Reshaping a minibinder against an Idiomarina DUF3261 protein

A tryptophan on a beta strand is the landmark of this site on the target, a DUF3261 domain-containing protein from Idiomarina. Hydrophobic and polar strand residues surround it, with a loop nearby. A 68-residue minibinder meets this surface with two helices.

Target sequence: MVMTILAGCQSLSGHSVQVPVADGSYQLQHSWPEKPVQLWQKVEWQKGQQQRTFMVSAVFDNERLLLVALSPLGYELFRSEITQANGLSFKGSEAFDDARLALQVWADLQMALWPLDFVNSNLDGMSLQTTQTKRELWHNGQLLWSAANDDASLQRVIQNKSMGYQLVITTLEYELLETDDSNTE

Starting binder sequence: MSDKEIAEQVFLAIDAAEKKVEDGEDTRFVKLLLRFYYRNLDKFFKGTDPKDKEEAAERIDSAMAKLQ

Predicted structure:
Amino acid sequence: MVMTILAGCQSLSGHSVQVPVADGSYQLQHSWPEKPVQLWQKVEWQKGQQQRTFMVSAVFDNERLLLVALSPLGYELFRSEITQANGLSFKGSEAFDDARLALQVWADLQMALWPLDFVNSNLDGMSLQTTQTKRELWHNGQLLWSAANDDASLQRVIQNKSMGYQLVITTLEYELLETDDSNTE
Amino acid sequence: MSDKEIAEQVFLAIDAAEKKVEDGEDTRFVKLLLRFYYRNLDKFFKGTDPKDKEEAAERIDSAMAKLQ
């Protein structure tokens, strides 16, 4: 048994990361199963009377998932990377030095964006129900999580009802990448 | 945050981006970041000396050219 002695949310194991969702969990994906993509998004987060705006830069391919959260002025707040080789890593500025911030963002994004079958395979004991424009997670007759698309406004609204917050995500740039890792390192 | 303070913060971010370009780090992300600043120059340099916006634009263009 060669598990890390320091098991936890930020453990060095990195092989499998479970994120609490509703009354169960979601296991984070380590790869993007479609054509590689680069996204630049504005995110408007709201919980009760609190509102915050930040930006997200994301690059997804079959070997690497990179997410960078930025202030509205473009300062890096935190970043998180998921790879097959190293699992999940995280680095945050002083005010954002908490990997749990990245875990929630990852789970919401993956549940909203990954193909439905990939998401449902990684949900523990629950399945997303879908319509043409929505994904919903129901438990005991209550809606606990949802993502709805509005193609006209290029917005996606994620409601995490169990955690009590909403995200309005506006895609500002979307680029399909022709080759994996063609960019210089 | 005042108009001047915003412009100063943007210049600090450009400084950091230029260093990453020189070091060859995060180049795909840095390209997106520089593009973001370029598209928002009017907003970020509102109320400042027009020469500041011109300098930022020139430095962004130069950094972007090195990423080609």

All structures and binding changes here are computed, not measured in the lab. Each variant makes one or more replacements in the current lead, the best binder so far, and is compared with it.

R28Y replaces a helix 2 arginine that rests against target Val59 and Leu177. For this variant, the predicted affinity declines sharply. No reliable bound arrangement emerges, but a rigid ring may fit poorly where a flexible, charged chain lay.

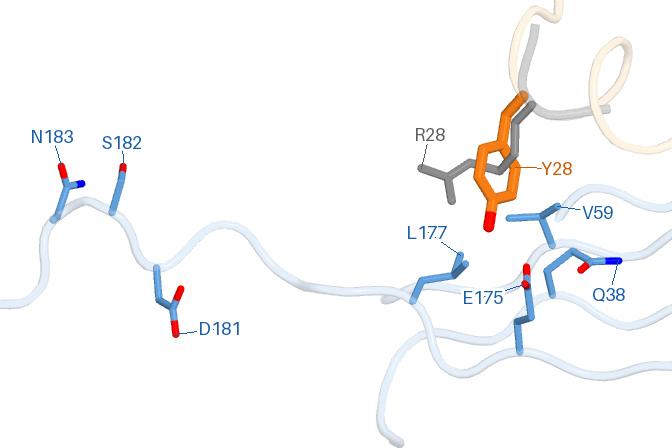
R28Y near target Val59 and Leu177, with the old side chain gray, the new one orange and target residues blue. Dashes in these pictures mark polar contacts in a single prediction; only those that persist from model to model count as bonds in the text.

A13R+F29I+R35L+R39Q alters both helices. Binder Ala13 touches target Tyr75, Phe29 covers target Ser57, Val68 and Leu70, and Arg35 and Arg39 form salt bridges to target Glu173. The predicted call: worse. The binder cannot be placed with confidence. Removing both salt bridges is a plausible cause, though no replacement is tested alone.

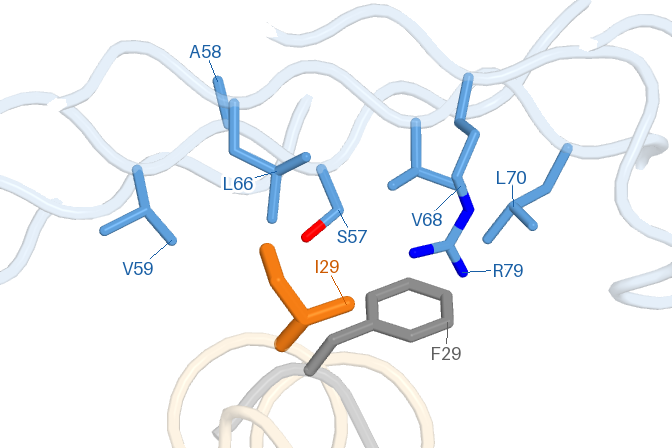
F29I near target Ser57, Val68 and Leu70.

R28D puts a short acid in place of the arginine lying on target Val59 and Leu177. As modelled, this variant probably binds the target far worse. Its position is uncertain; aspartate reverses the charge and presumably cannot reach that hydrophobic pair.

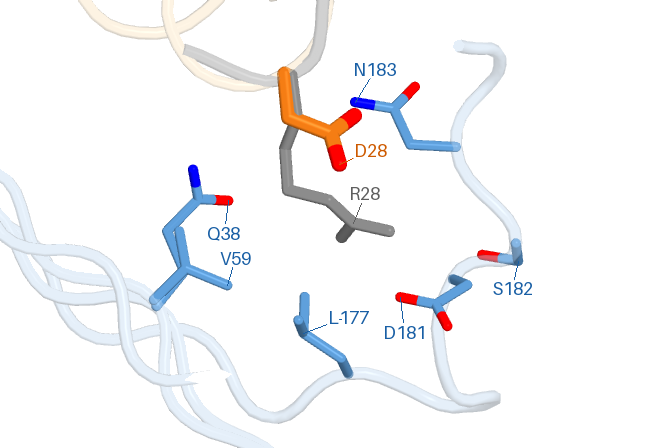
R28D overlaid on the earlier pose, near target Val59 and Leu177.

D26T+R28K+F29S+R35E changes the binder's loop residue Asp26, which pairs with target Arg79, along with Arg28 and Phe29 on the target's strands and Arg35 beside target Glu173. According to the prediction, the binder becomes far worse at holding the target. No dependable complex results. Lost packing and an acid facing Glu173 could both contribute.

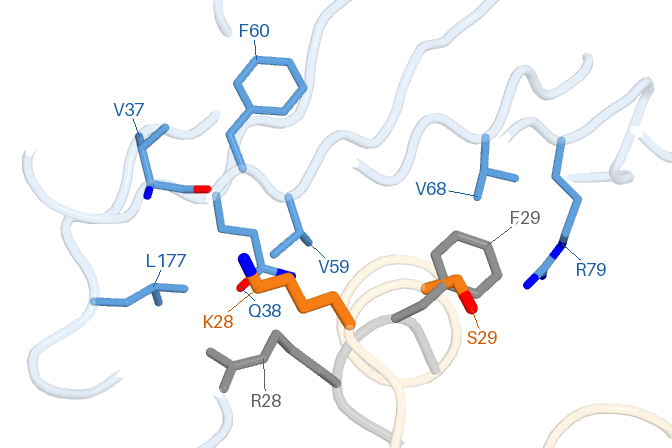
F29S and R28K overlaid on the earlier pose, near target Val59, Val68 and Leu177.

L32Q replaces a helix 2 leucine that sits against target Gln38 and Trp40, the landmark tryptophan. The predicted affinity improves greatly, and this variant becomes the current lead. Gln32 keeps both contacts and adds hydrogen bonds to target Gln38, Ser57 and the Leu39 backbone. Its amide likely satisfies polar groups that leucine could only cover.

Nearby, binder Glu25 takes over the salt bridge to target Arg79, while binder Asp26 turns to target Arg64 and Leu66. Binder Tyr37 loses its hydrogen bond to the target Leu73 backbone.

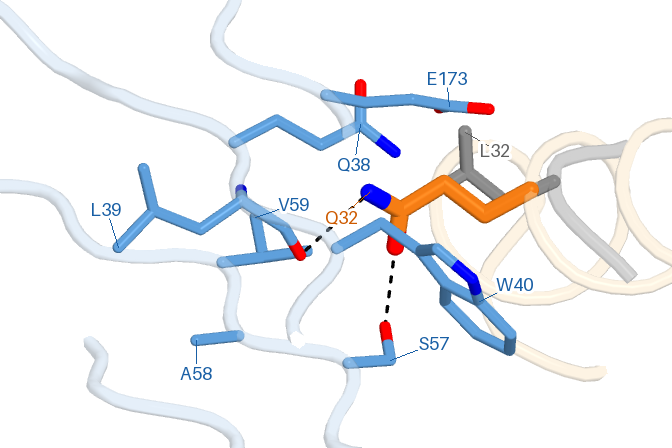
L32Q among target Gln38, Leu39, Trp40 and Ser57.

K20L changes a helix 1 lysine that pairs with target Glu76 but also lies near the positive target Arg79. The computed call: far worse. With no trustworthy placement, one can only infer that the salt bridge is worth more than relief from the repulsion.

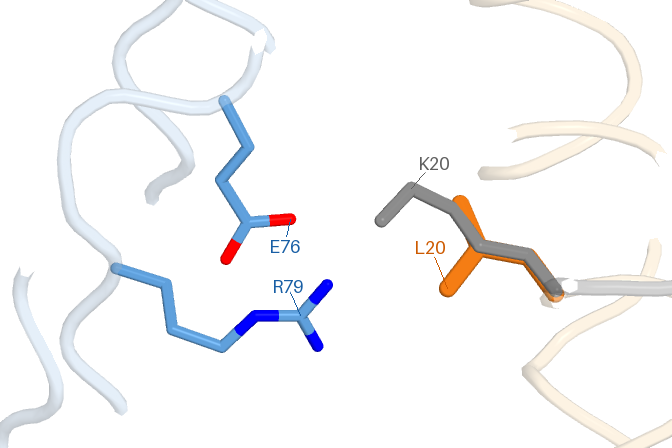
K20L overlaid on the earlier pose, near target Glu76 and Arg79.

L33M replaces a helix 2 leucine that just grazes target Trp40, Leu70 and Gly74. In the model, this variant probably binds much worse. Met33 retains only a faint contact with Gly74, and binder Phe36 loses its own contact there. The branched leucine may brace neighboring side chains, although these small changes hardly explain so large a drop.

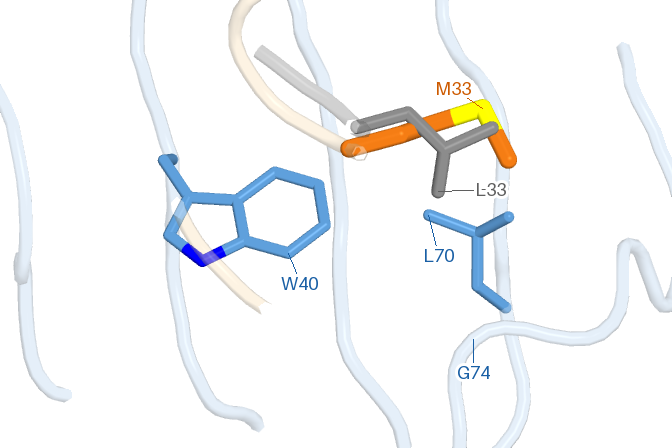
L33M near target Trp40, Leu70 and Gly74.

Q32H exchanges the glutamine bonded to target Gln38, Leu39 and Ser57 for histidine. According to the prediction, this makes the binder much worse at holding the target. His32 still lies against Gln38 and Trp40 and forms hydrogen bonds to Gln38 and target Glu173. However, the Leu39 and Ser57 bonds vanish, as does the bridge from binder Arg35 to Glu173. The position seems to need glutamine's geometry as well as its polarity.

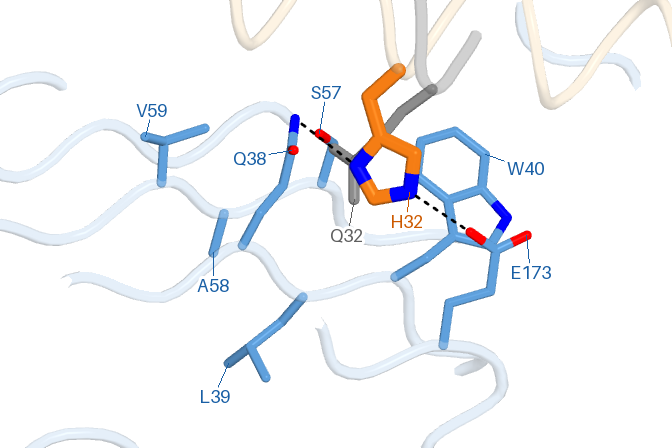
Q32H among target Gln38, Trp40, Ser57 and Glu173.

D26H+R28D+L33F+F36I changes binder Asp26, beside target Arg64 and Leu66; Arg28, on target Gln38, Val59 and Leu177; and Leu33 and Phe36, both near target Trp40 and Gly74. The predicted affinity falls steeply, leaving no convincing complex. R28D was damaging alone in the starting binder and may suffice here, so the other replacements cannot be judged.

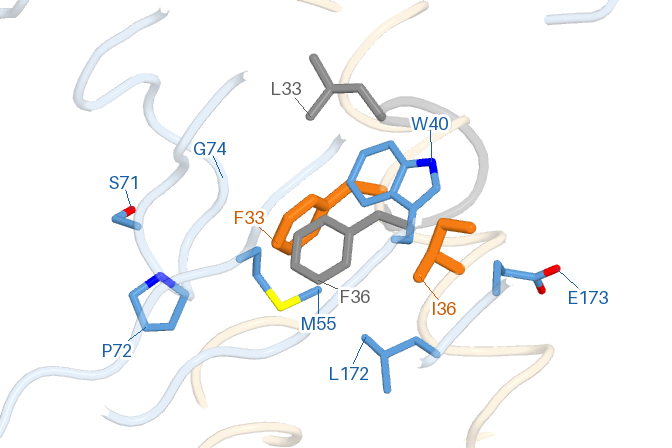
F36I and L33F near target Trp40, Met55 and Gly74.

T27K replaces a helix 2 threonine that has no lasting contact with the target. The predicted call: no real difference, and the current lead keeps threonine. Lys27 finds no steady partner either, which likely explains the tie, although binder Ile6 settles against target Leu73.

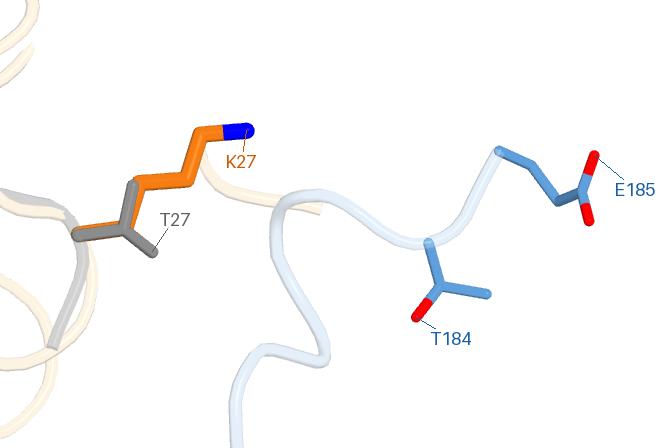
T27K with target Thr184 and Glu185.

I6R changes a helix 1 isoleucine that only brushes target Leu73 in the current lead. The modelled variant probably binds better, and it is carried forward. Arg6 makes fuller contact with Leu73 and forms no salt bridge to the target. The gain may come from reach, since arginine's long hydrocarbon stem can serve as a packing surface.

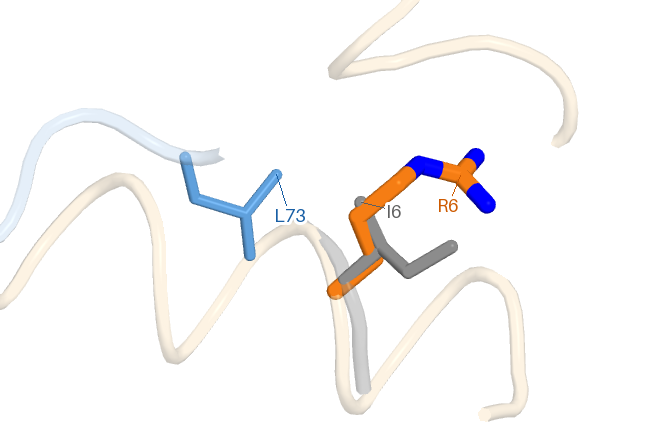
I6R beside target Leu73.

A13N replaces the small helix 1 alanine that touches target Tyr75. According to the prediction, the binder gets better at holding the target, so this becomes the current lead. Asn13 lies against target Gly74 and Tyr75 and forms a hydrogen bond to the Leu73 backbone. Loops often leave backbone groups free for an amide to engage. That bond appears to outweigh two lost contacts, binder Val10 with target Leu73 and binder Leu33 with target Gly74.

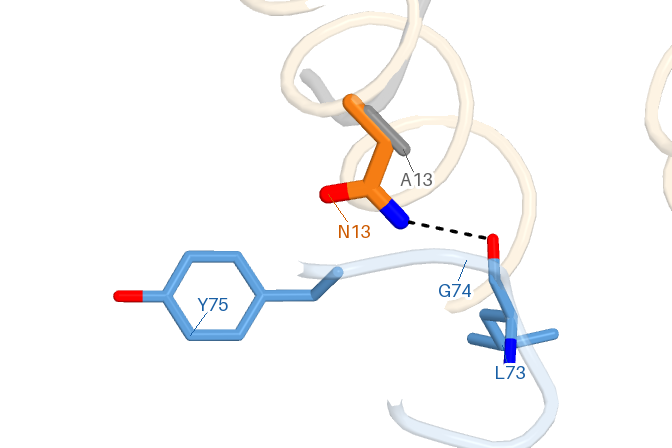
A13N beside target Leu73, Gly74 and Tyr75.

K19R+F29L+F36Y+Y37F changes binder Lys19, which has no steady target partner, and three helix 2 aromatics. Phe29 covers target Ser57, Val68 and Leu70; Phe36 meets target Trp40, Met55 and Gly74; and Tyr37 touches Gly74 and bonds to its backbone. For this variant, the predicted affinity improves, and all four replacements enter the current lead.

Tyr36 sits against target Trp40, Met55 and Pro72 and adds a hydrogen bond to the Pro72 backbone. Phe37 stays on Gly74 without the bond, Leu29 touches only Val68, and Arg19 remains unengaged. Binder Val10 regains target Leu73, and binder Asp26 returns to target Arg79, close to the like-charged Glu76. Binder Lys20 and Glu25 lose their salt bridges, and Gln9 leaves Leu73. The new tyrosine bond is an attractive explanation, but the credit belongs to the set.

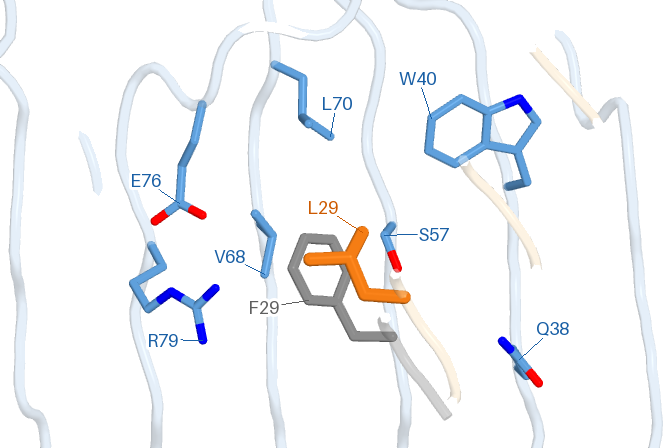
F29L near target Ser57, Val68 and Leu70.

R6Y+D26E+L33F+F37V replaces the binder residues contacting target Leu73, Arg79, Leu70 and Gly74, respectively. The computed call: far worse. The binding arrangement is unresolved. A ring at position 33 might crowd the interface while valine at 37 leaves a gap, but the four effects cannot be separated.

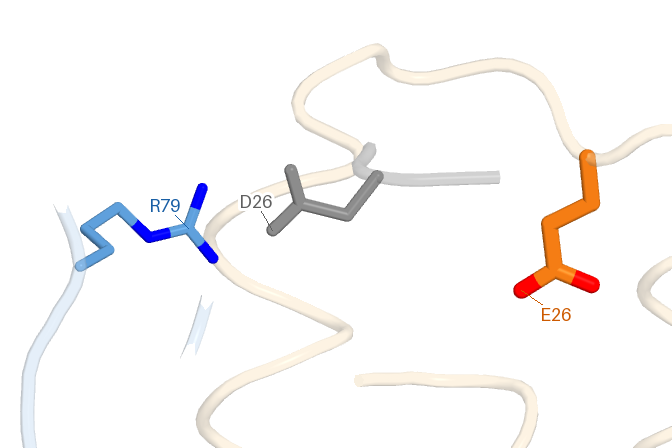
D26E overlaid on the earlier pose, near target Arg79.

V10M lengthens a helix 1 side chain that rests on target Leu73. As computed, this variant probably binds worse, and it is set aside. Met10 still touches Leu73 and binder Gln9 joins it, but binder Asn13 loses contact with target Gly74. The longer chain may disturb how the helix sits on the loop.

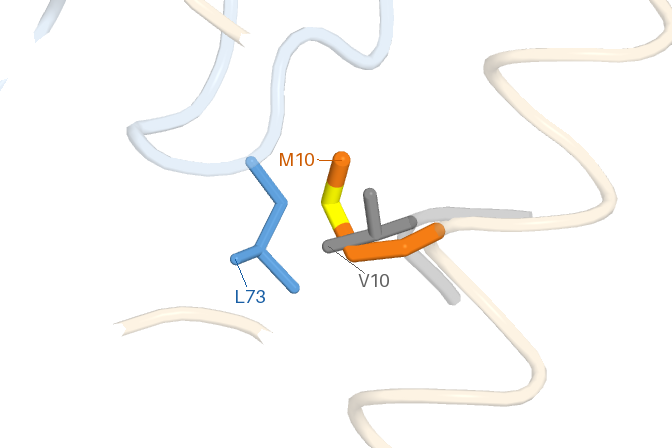
V10M beside target Leu73.

The best design overall carries I6R+A13N+K19R+F29L+L32Q+F36Y+Y37F. It is predicted to bind far better than the starting binder, with a confidently modelled interface.

Final binder sequence: MSDKERAEQVFLNIDAAERKVEDGEDTRLVKQLLRYFYRNLDKFFKGTDPKDKEEAAERIDSAMAKLQ

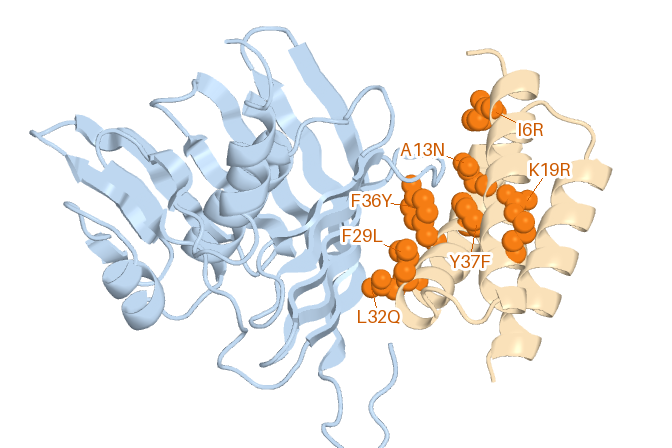
The final complex, with the target pale blue, the binder pale orange and side chains that differ from the start as orange spheres.

On the target's strands, the predictions favor a glutamine at binder position 32, lying against target Trp40 while bonding to Gln38, Leu39 and Ser57. Around it, they favor keeping binder Arg28 across target Val59 and Leu177, and binder Leu33 by target Leu70. The favored design also retains binder Lys20, pairs Asp26 with target Arg79, and sets Arg35 and Arg39 against target Glu173, though of these only Lys20 is tested alone.

Along the target loop from Pro72 to Tyr75, the predictions favor close packing combined with hydrogen bonds to the backbone: a long arginine at binder position 6, a compact valine at 10 and an asparagine at 13. Binder Tyr36 and Phe37 suit this loop as part of a set with Leu29 and Arg19. The choices to avoid, by prediction, are tyrosine or aspartate at 28, histidine at 32, methionine at 10 or 33, leucine at 20, and combinations that strip away several salt bridges and packing contacts at once.